The starting design is an antibody Fv modelled against small ribosomal subunit protein uS17c from Cyanidium caldarium, its binding loops spread across the target's strands and neighbouring loops. However believable they look, all structures and binding effects here are computed, not measured.

The target: MSAKEIIGIVITKSLDKTAIVKTQSKSSHERYVKIIKKVKKYTVHDRENISRVGDKVIILQTRPLSKTKRWVIKSIL

The starting antibody: VH: EVQLVESGGGLVQPGGSLRLSCAASGYTFTDYILHWVRQAPGKGLEWVGYNYAGYDYSNYNEKFKGRFTISSDKSKNTAYLQMNSLRAEDTAVYYCSRDRINRGFPYWGQGTLVTVSS VL: DIQMTQSPSSLSASVGDRVTITCRASQAIDRLLAWYQQKPGKAPKLLIYSASTLQTGVPSRFSGSGSGTDFTLTISSLQPEDFATYYCQESFDSSYTFGQGTKVEIK

In silico complex, binder last:
Amino acid sequence: MSAKEIIGIVITKSLDKTAIVKTQSKSSHERYVKIIKKVKKYTVHDRENISRVGDKVIILQTRPLSKTKRWVIKSIL
Amino acid sequence: EVQLVESGGGLVQPGGSLRLSCAASGYTFTDYILHWVRQAPGKGLEWVGYNYAGYDYSNYNEKFKGRFTISSDKSKNTAYLQMNSLRAEDTAVYYCSRDRINRGFPYWGQGTLVTVSS
Amino acid sequence: DIQMTQSPSSLSASVGDRVTITCRASQAIDRLLAWYQQKPGKAPKLLIYSASTLQTGVPSRFSGSGSGTDFTLTISSLQPEDFATYYCQESFDSSYTFGQGTKVEIK
């Protein structure tokens, strides 16, 4: 999974074709195992309105030139 | 109805350059990813890369980075594949294709042939 | 990068035969796999997406199964128009990798 694709869970669908996706990222130190969980939320465009709350999704980041809906649903897992 | 029409193929010498076009119609061009796929004679399908016109964003098969550039012109509903430093192994039919989320590539153009020979 | 390996590379079969083609991914791709049919001189045609869902207009003799790493395309009773080359493709990773293809020939 490239740095421009993230896995997350759809937590809200508040507008037509808009989803809020909560992501979970992990980082670890090479010399010992310590997982630091970071939670971020993204406003994501769901062009085909196919996602549902609770879905695990892959979201794609496009180059952000403005702020809203710069992530899109790539796949539903 | 979704239609994709490739053009710009032809005969080119090794080391040359060529720009392919994919004219798209029947859908909102900026809402979908448009892929380039090639097929050498008698060989399998090979994904080249894509353009997401609504975000001015392109991504590439690592094999082609540095030689191939993918772009689009939203005012013309057209995607481009610029190929530089062409070699004989780049001889192929080049297709453009549009995906759907979770639904593969249901829309393909007819392809355009690029022949690289001395 | 995800590698997609099809098996077999080619096969010979008669009309009416049951044909099975497999595709193996080098890592788990969930169900994000598609199958395509291609005849000489034509663009590929989507047959199956999401591993097992039949594309509109595709005959019911085609079916797909699998998830994770191992996937199968089955033609339950081969017809004359089914002699073609078949490709699998993953869409889990940004590489959109095709398998190398399986040519189905008349015996």

Antibody residues are marked heavy or light and numbered sequentially along each chain. In CDR-H3, heavy Arg100 forms a salt bridge with target Glu48, heavy Ile101 rests against target Ile50 and Ile73, and heavy Asn102 hydrogen-bonds to the backbone of target Ile76. In CDR-H2, heavy Tyr52 and Tyr55 lean on target Val72. Light Asp30, Leu32 and Phe92 gather around target Leu77, while light Tyr96 lies against target Lys74.

## Round 1: Light 93

What does light Asp93Phe do? Computed binding holds steady, and the starting design remains the baseline. This CDR-L3 aspartate only grazes target Met1 and Lys74. Phenylalanine makes a backbone hydrogen bond to that lysine, but light Ser91 loses its own and light Leu32 leaves target Ser75, so the changes may cancel.

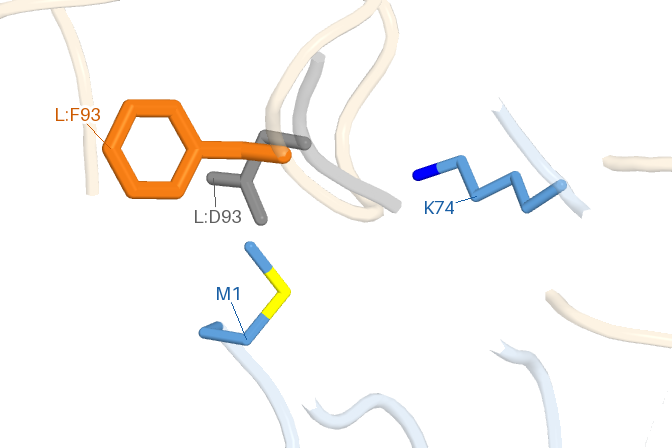
Light Asp93Phe beside target Met1 and Lys74, with the old side chain gray, the new one orange and target residues blue. Only one of the repeated predictions is pictured each time, with dashes for its possible hydrogen bonds; the text goes by what most predictions agree on, which may be fewer bonds.

## Round 2: Three loops

How do heavy Tyr52Asn, heavy Asn102Asp and light Leu32Phe fare? They bring a predicted loss and are dropped. The originals touch target Val72, Ile76 and Leu77 respectively, but the variant cannot be placed reliably. One possible cause is that aspartate, unlike asparagine, cannot donate a side-chain hydrogen bond to the target's backbone.

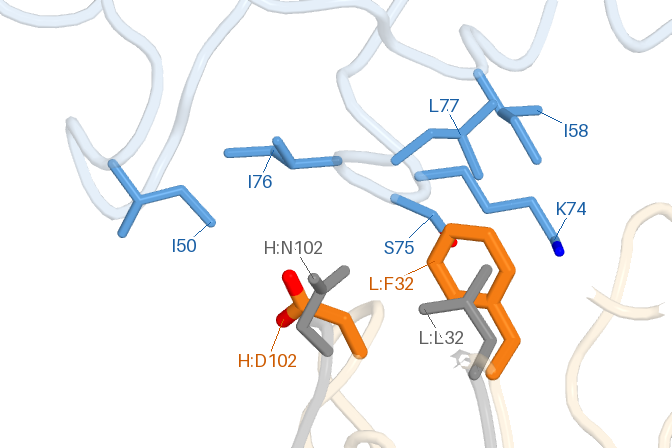
Light Leu32Phe and heavy Asn102Asp, overlaid on the baseline pose, near target Ser75, Ile76 and Leu77.

## Round 3: Both CDR3 loops

What about heavy Arg100His, heavy Asn102Leu and light Tyr96Lys? Predicted affinity decreases, so the baseline stands. The mutations replace the partners of target Glu48, Ile76 and Lys74, and the new arrangement is uncertain. The added lysine could repel target Lys74, though no single mutation can be blamed.

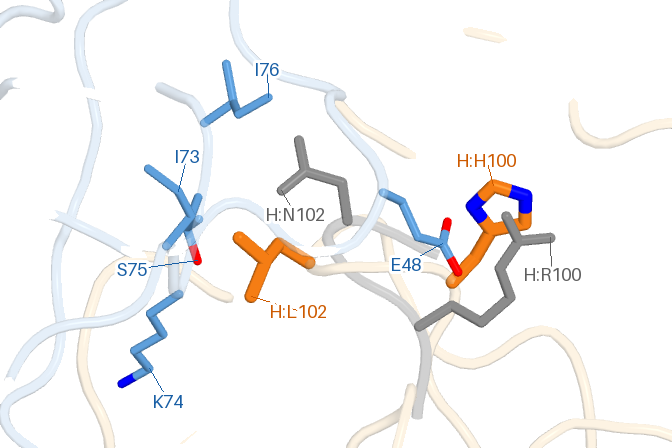
Heavy Asn102Leu and Arg100His with target Glu48, Lys74 and Ile76.

## Round 4: Moving charges

What follows from heavy Tyr50Arg, heavy Arg100Val and light Tyr96Glu? Computed binding goes down, and none is kept. Heavy Tyr50, in CDR-H2, only brushes target Leu60, but the other mutations remove the salt bridge to target Glu48 and the ring against target Lys74. Without a dependable structure, their replacements' contacts are unknown.

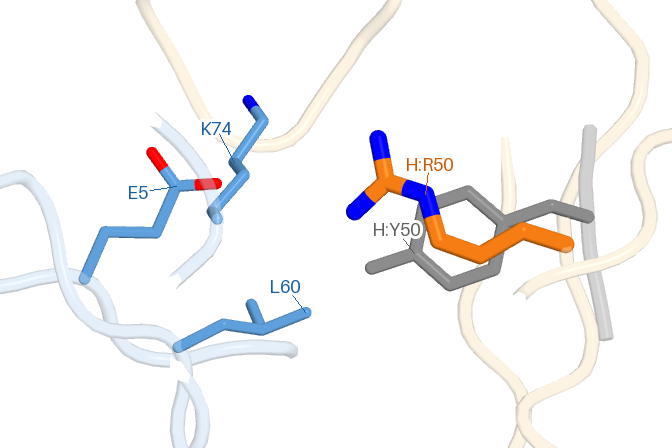
Heavy Tyr50Arg with target Glu5, Leu60 and Lys74.

## Round 5: Heavy 31

Does heavy Asp31Ile make a difference? By the model, this variant is less likely to bind, and it is set aside. The CDR-H1 aspartate has only a glancing contact with target Arg47, and the variant has no trustworthy placement. A negative charge near that arginine may be useful even without close contact.

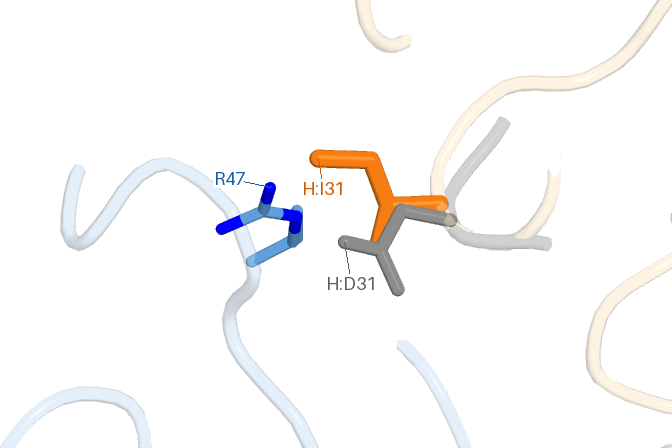
Heavy Asp31Ile, overlaid on the baseline pose, beside target Arg47.

## Round 6: Light 96

What happens with light Tyr96Ala alone? The result is a predicted loss, so tyrosine stays. Its ring lies against target Lys74, and aromatic rings suit lysine's long hydrocarbon stem and charged tip. Alanine is probably too short to substitute, although the variant's position is unresolved.

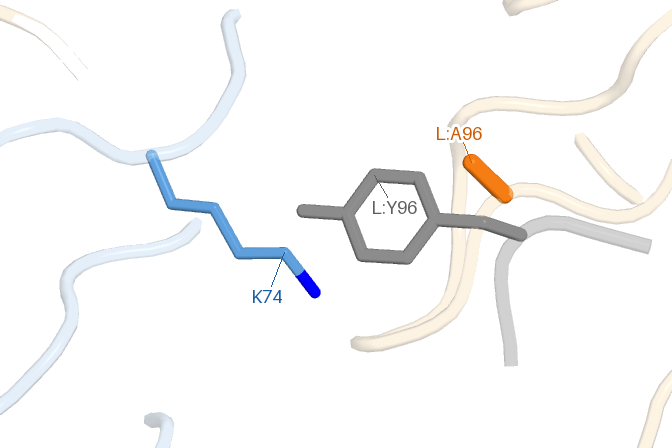
Light Tyr96Ala beside target Lys74.

## Round 7: Two histidines

Where do heavy Tyr32His and light Asp93His lead? Predicted affinity increases, and the pair becomes the new baseline. In CDR-H1, heavy Tyr32 only skims target Arg47 and Glu48, whereas histidine, a compact ring able to donate or accept hydrogen bonds, bonds to the first and nestles against the second. Heavy Tyr52 also meets that arginine.

Light His93 gains a backbone hydrogen bond to target Lys74, while light Ser91 and Ser94 lose their bonds to target Lys74 and Glu5 respectively. A similar backbone exchange is neutral in round 1, which hints at a heavy-chain contribution without isolating it.

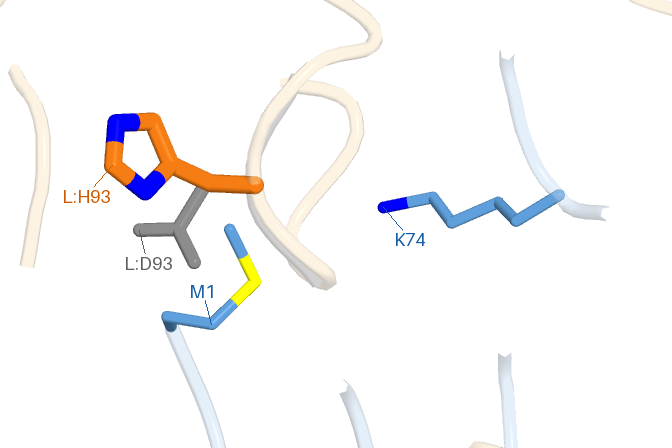
Light Asp93His with target Met1 and Lys74.

## Round 8: Heavy 100 and light 32

How does the model treat heavy Arg100Asn with light Leu32Ile? Computed binding goes down sharply, and both are discarded. Asparagine cannot keep the salt bridge to target Glu48, and isoleucine, branching nearer the backbone, may fit differently against target Ser75 and Leu77. No reliable complex emerges to test either idea.

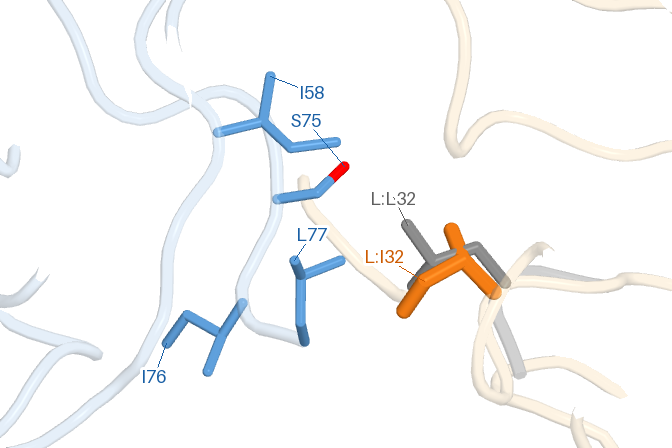
Light Leu32Ile with target Ile58, Ser75 and Leu77.

## Round 9: Aspartate and tyrosine

What comes of heavy Tyr52Asp and light Asp30Tyr? They give a predicted gain, and both join the baseline. Heavy Asp52 trades the ring's contact with target Arg47 and Val72 for a salt bridge to that arginine, which also gains a bond from the backbone of heavy Asp31.

In CDR-L1, light Tyr30 keeps the contact with target Leu77 and adds a hydrogen bond to target Lys56, while light Phe92 leaves target Met1. Charge pairing, the ring's broader surface or both could explain the gain.

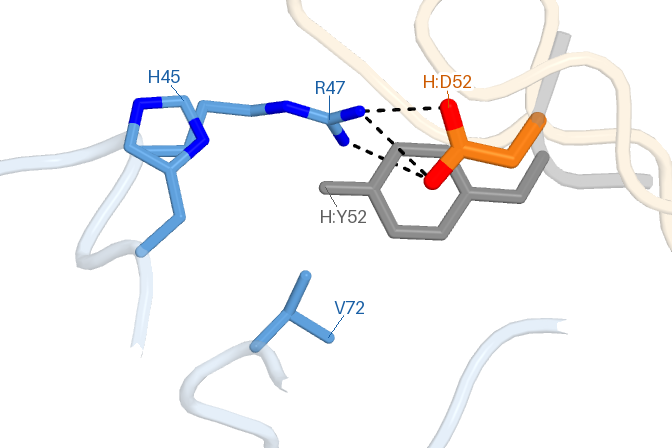
Heavy Tyr52Asp with target His45, Arg47 and Val72.

## Round 10: Three hydrogen-bonding positions

And heavy Asp31Ser, heavy Asn102Gln and light Tyr30Leu? By the model, the antibody is far less likely to bind, so the baseline holds. The originals hydrogen-bond to target Arg47, Ile76 and Lys56 respectively. The variant's placement is unclear, leaving the lost charge, longer amide and missing ring all as possible causes.

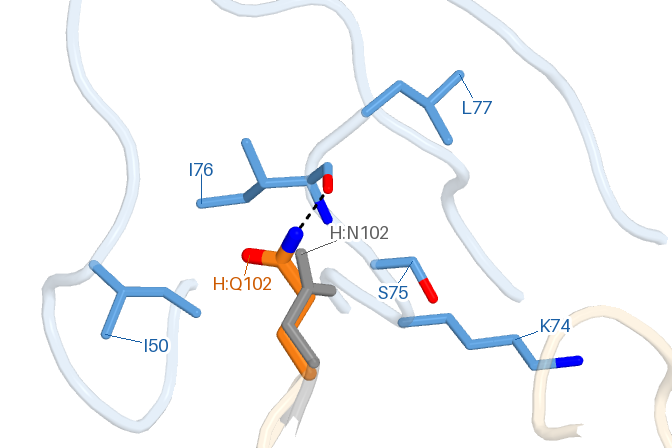
Heavy Asn102Gln with target Ile50, Ser75 and Ile76.

## Round 11: Light 93 again

Does light His93Asn change anything? Predicted affinity is about the same, and histidine is retained. In this baseline it hydrogen-bonds to target Glu5 and, through its backbone, to target Lys74. Asparagine merely grazes the lysine, suggesting that those bonds contribute little overall.

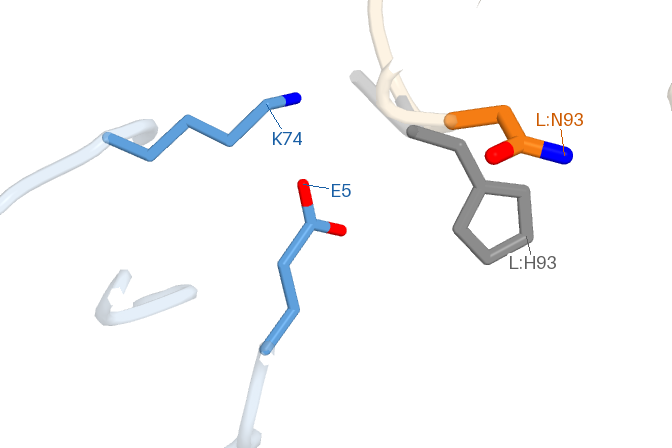
Light His93Asn with target Glu5 and Lys74.

## Round 12: Heavy 33, heavy 100 and light 53

What do heavy Ile33Ala, heavy Arg100Ser and light Thr53Asn do together? Computed binding goes up, and all three are carried forward. By now heavy Arg100 hardly reaches target Glu48, and serine's short hydroxyl side chain supplies a hydrogen bond to it. Earlier replacements remove an intact salt bridge, and come with different companions, which may explain the contrast.

Heavy position 33 stays at the fringe of target Arg47, and light position 53, in CDR-L2, has no lasting contact either way. Heavy Tyr55 gains a hydrogen bond to target Arg47, while heavy Lys74 comes near the similarly charged target Arg63.

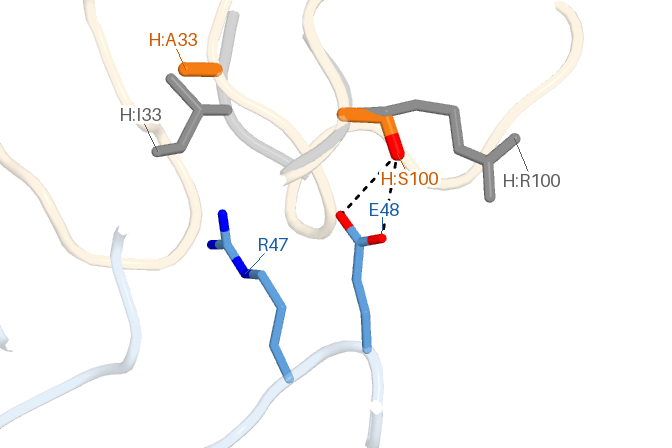
Heavy Arg100Ser and Ile33Ala with target Arg47 and Glu48.

## Round 13: Light 30

What is the effect of light Tyr30Ile? It is a large predicted loss, so tyrosine remains. Both side chains rest against target Leu77, and the contacts do not explain the gap. Tyrosine's reach toward target Lys56 may matter.

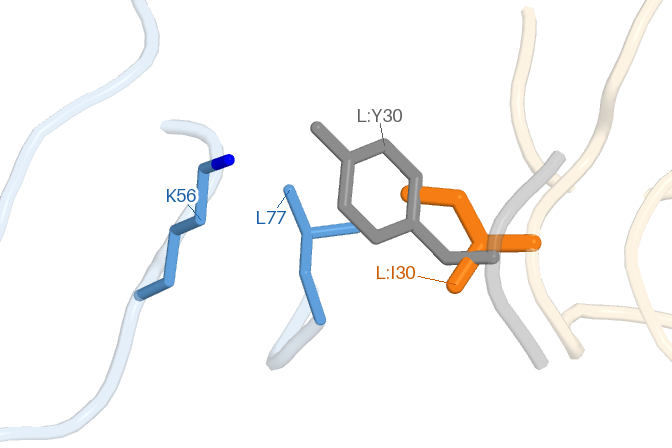
Light Tyr30Ile with target Lys56 and Leu77.

## Round 14: Neighbours in CDR-H2

How about heavy Tyr55Leu with heavy Asp56Tyr? Computed binding stays roughly level, and neither is adopted. Leucine keeps contact with target Arg47, Thr62, Leu65 and Val72, but loses target His45 and the hydrogen bond to the arginine. Heavy Tyr56 settles against target Arg63, which aspartate only brushes, and heavy Lys74 no longer sits near that positive charge. The gains and losses may balance.

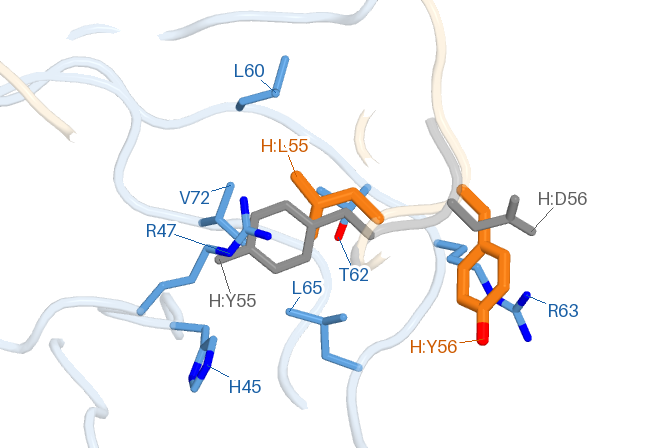
Heavy Tyr55Leu and Asp56Tyr with target His45, Arg47, Arg63 and Val72.

## Round 15: Heavy 57

What does heavy Tyr57Met bring? Predicted affinity increases, making this the baseline. The CDR-H2 tyrosine touches target Ala3, whereas methionine lies against target Leu60. Its flexible, nonpolar side chain plausibly suits that leucine. Heavy Lys74 also parts from target Arg63, while a bond between light Ser94 and target Glu5, present again in the preceding baseline, disappears.

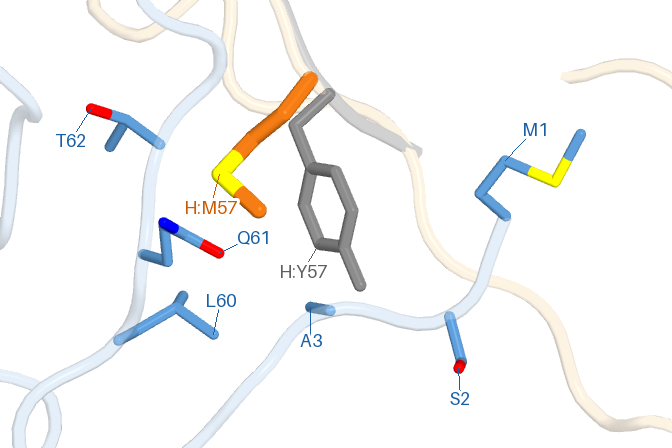
Heavy Tyr57Met with target Ala3, Leu60 and Thr62.

## The resulting design

The round 15 antibody is the best overall and, by the model, far more likely to bind than the start, although confidence in its interface is only moderate. It carries heavy Tyr32His, Ile33Ala, Tyr52Asp, Tyr57Met and Arg100Ser, plus light Asp30Tyr, Thr53Asn and Asp93His.

Its sequence: VH: EVQLVESGGGLVQPGGSLRLSCAASGYTFTDHALHWVRQAPGKGLEWVGYNDAGYDMSNYNEKFKGRFTISSDKSKNTAYLQMNSLRAEDTAVYYCSRDSINRGFPYWGQGTLVTVSS VL: DIQMTQSPSSLSASVGDRVTITCRASQAIYRLLAWYQQKPGKAPKLLIYSASNLQTGVPSRFSGSGSGTDFTLTISSLQPEDFATYYCQESFHSSYTFGQGTKVEIK

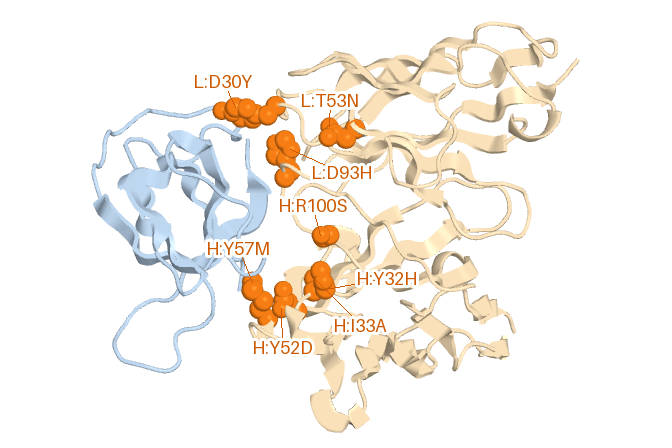
The whole final complex, with the target pale blue, the antibody pale orange and side chains that differ from the start as orange spheres.

## What this target wants

The predictions favor polar partners around target Arg47 and Glu48. The arginine takes a salt bridge from heavy Asp52 and hydrogen bonds from heavy Tyr55 and the backbones of heavy Thr30 and Asp31. The glutamate bonds to heavy Ser100 and the backbone of heavy Ile101. Heavy Asp52 and Ser100 each arrive with other mutations, so their individual value is uncertain.

On the target's nonpolar surface, the predictions favor flexible methionine at heavy 57 against target Leu60, and light Tyr30, Leu32 and Phe92 around target Leu77. Light position 93 appears more tolerant.

They argue against replacing light Tyr30 with an aliphatic residue, trimming light Tyr96 to alanine or swapping heavy Asp31 for isoleucine. They also favor keeping light Leu32 and the short amide of heavy Asn102, which bonds to the backbone of target Ile76: every variant that changes either shows a predicted loss, though always alongside other mutations.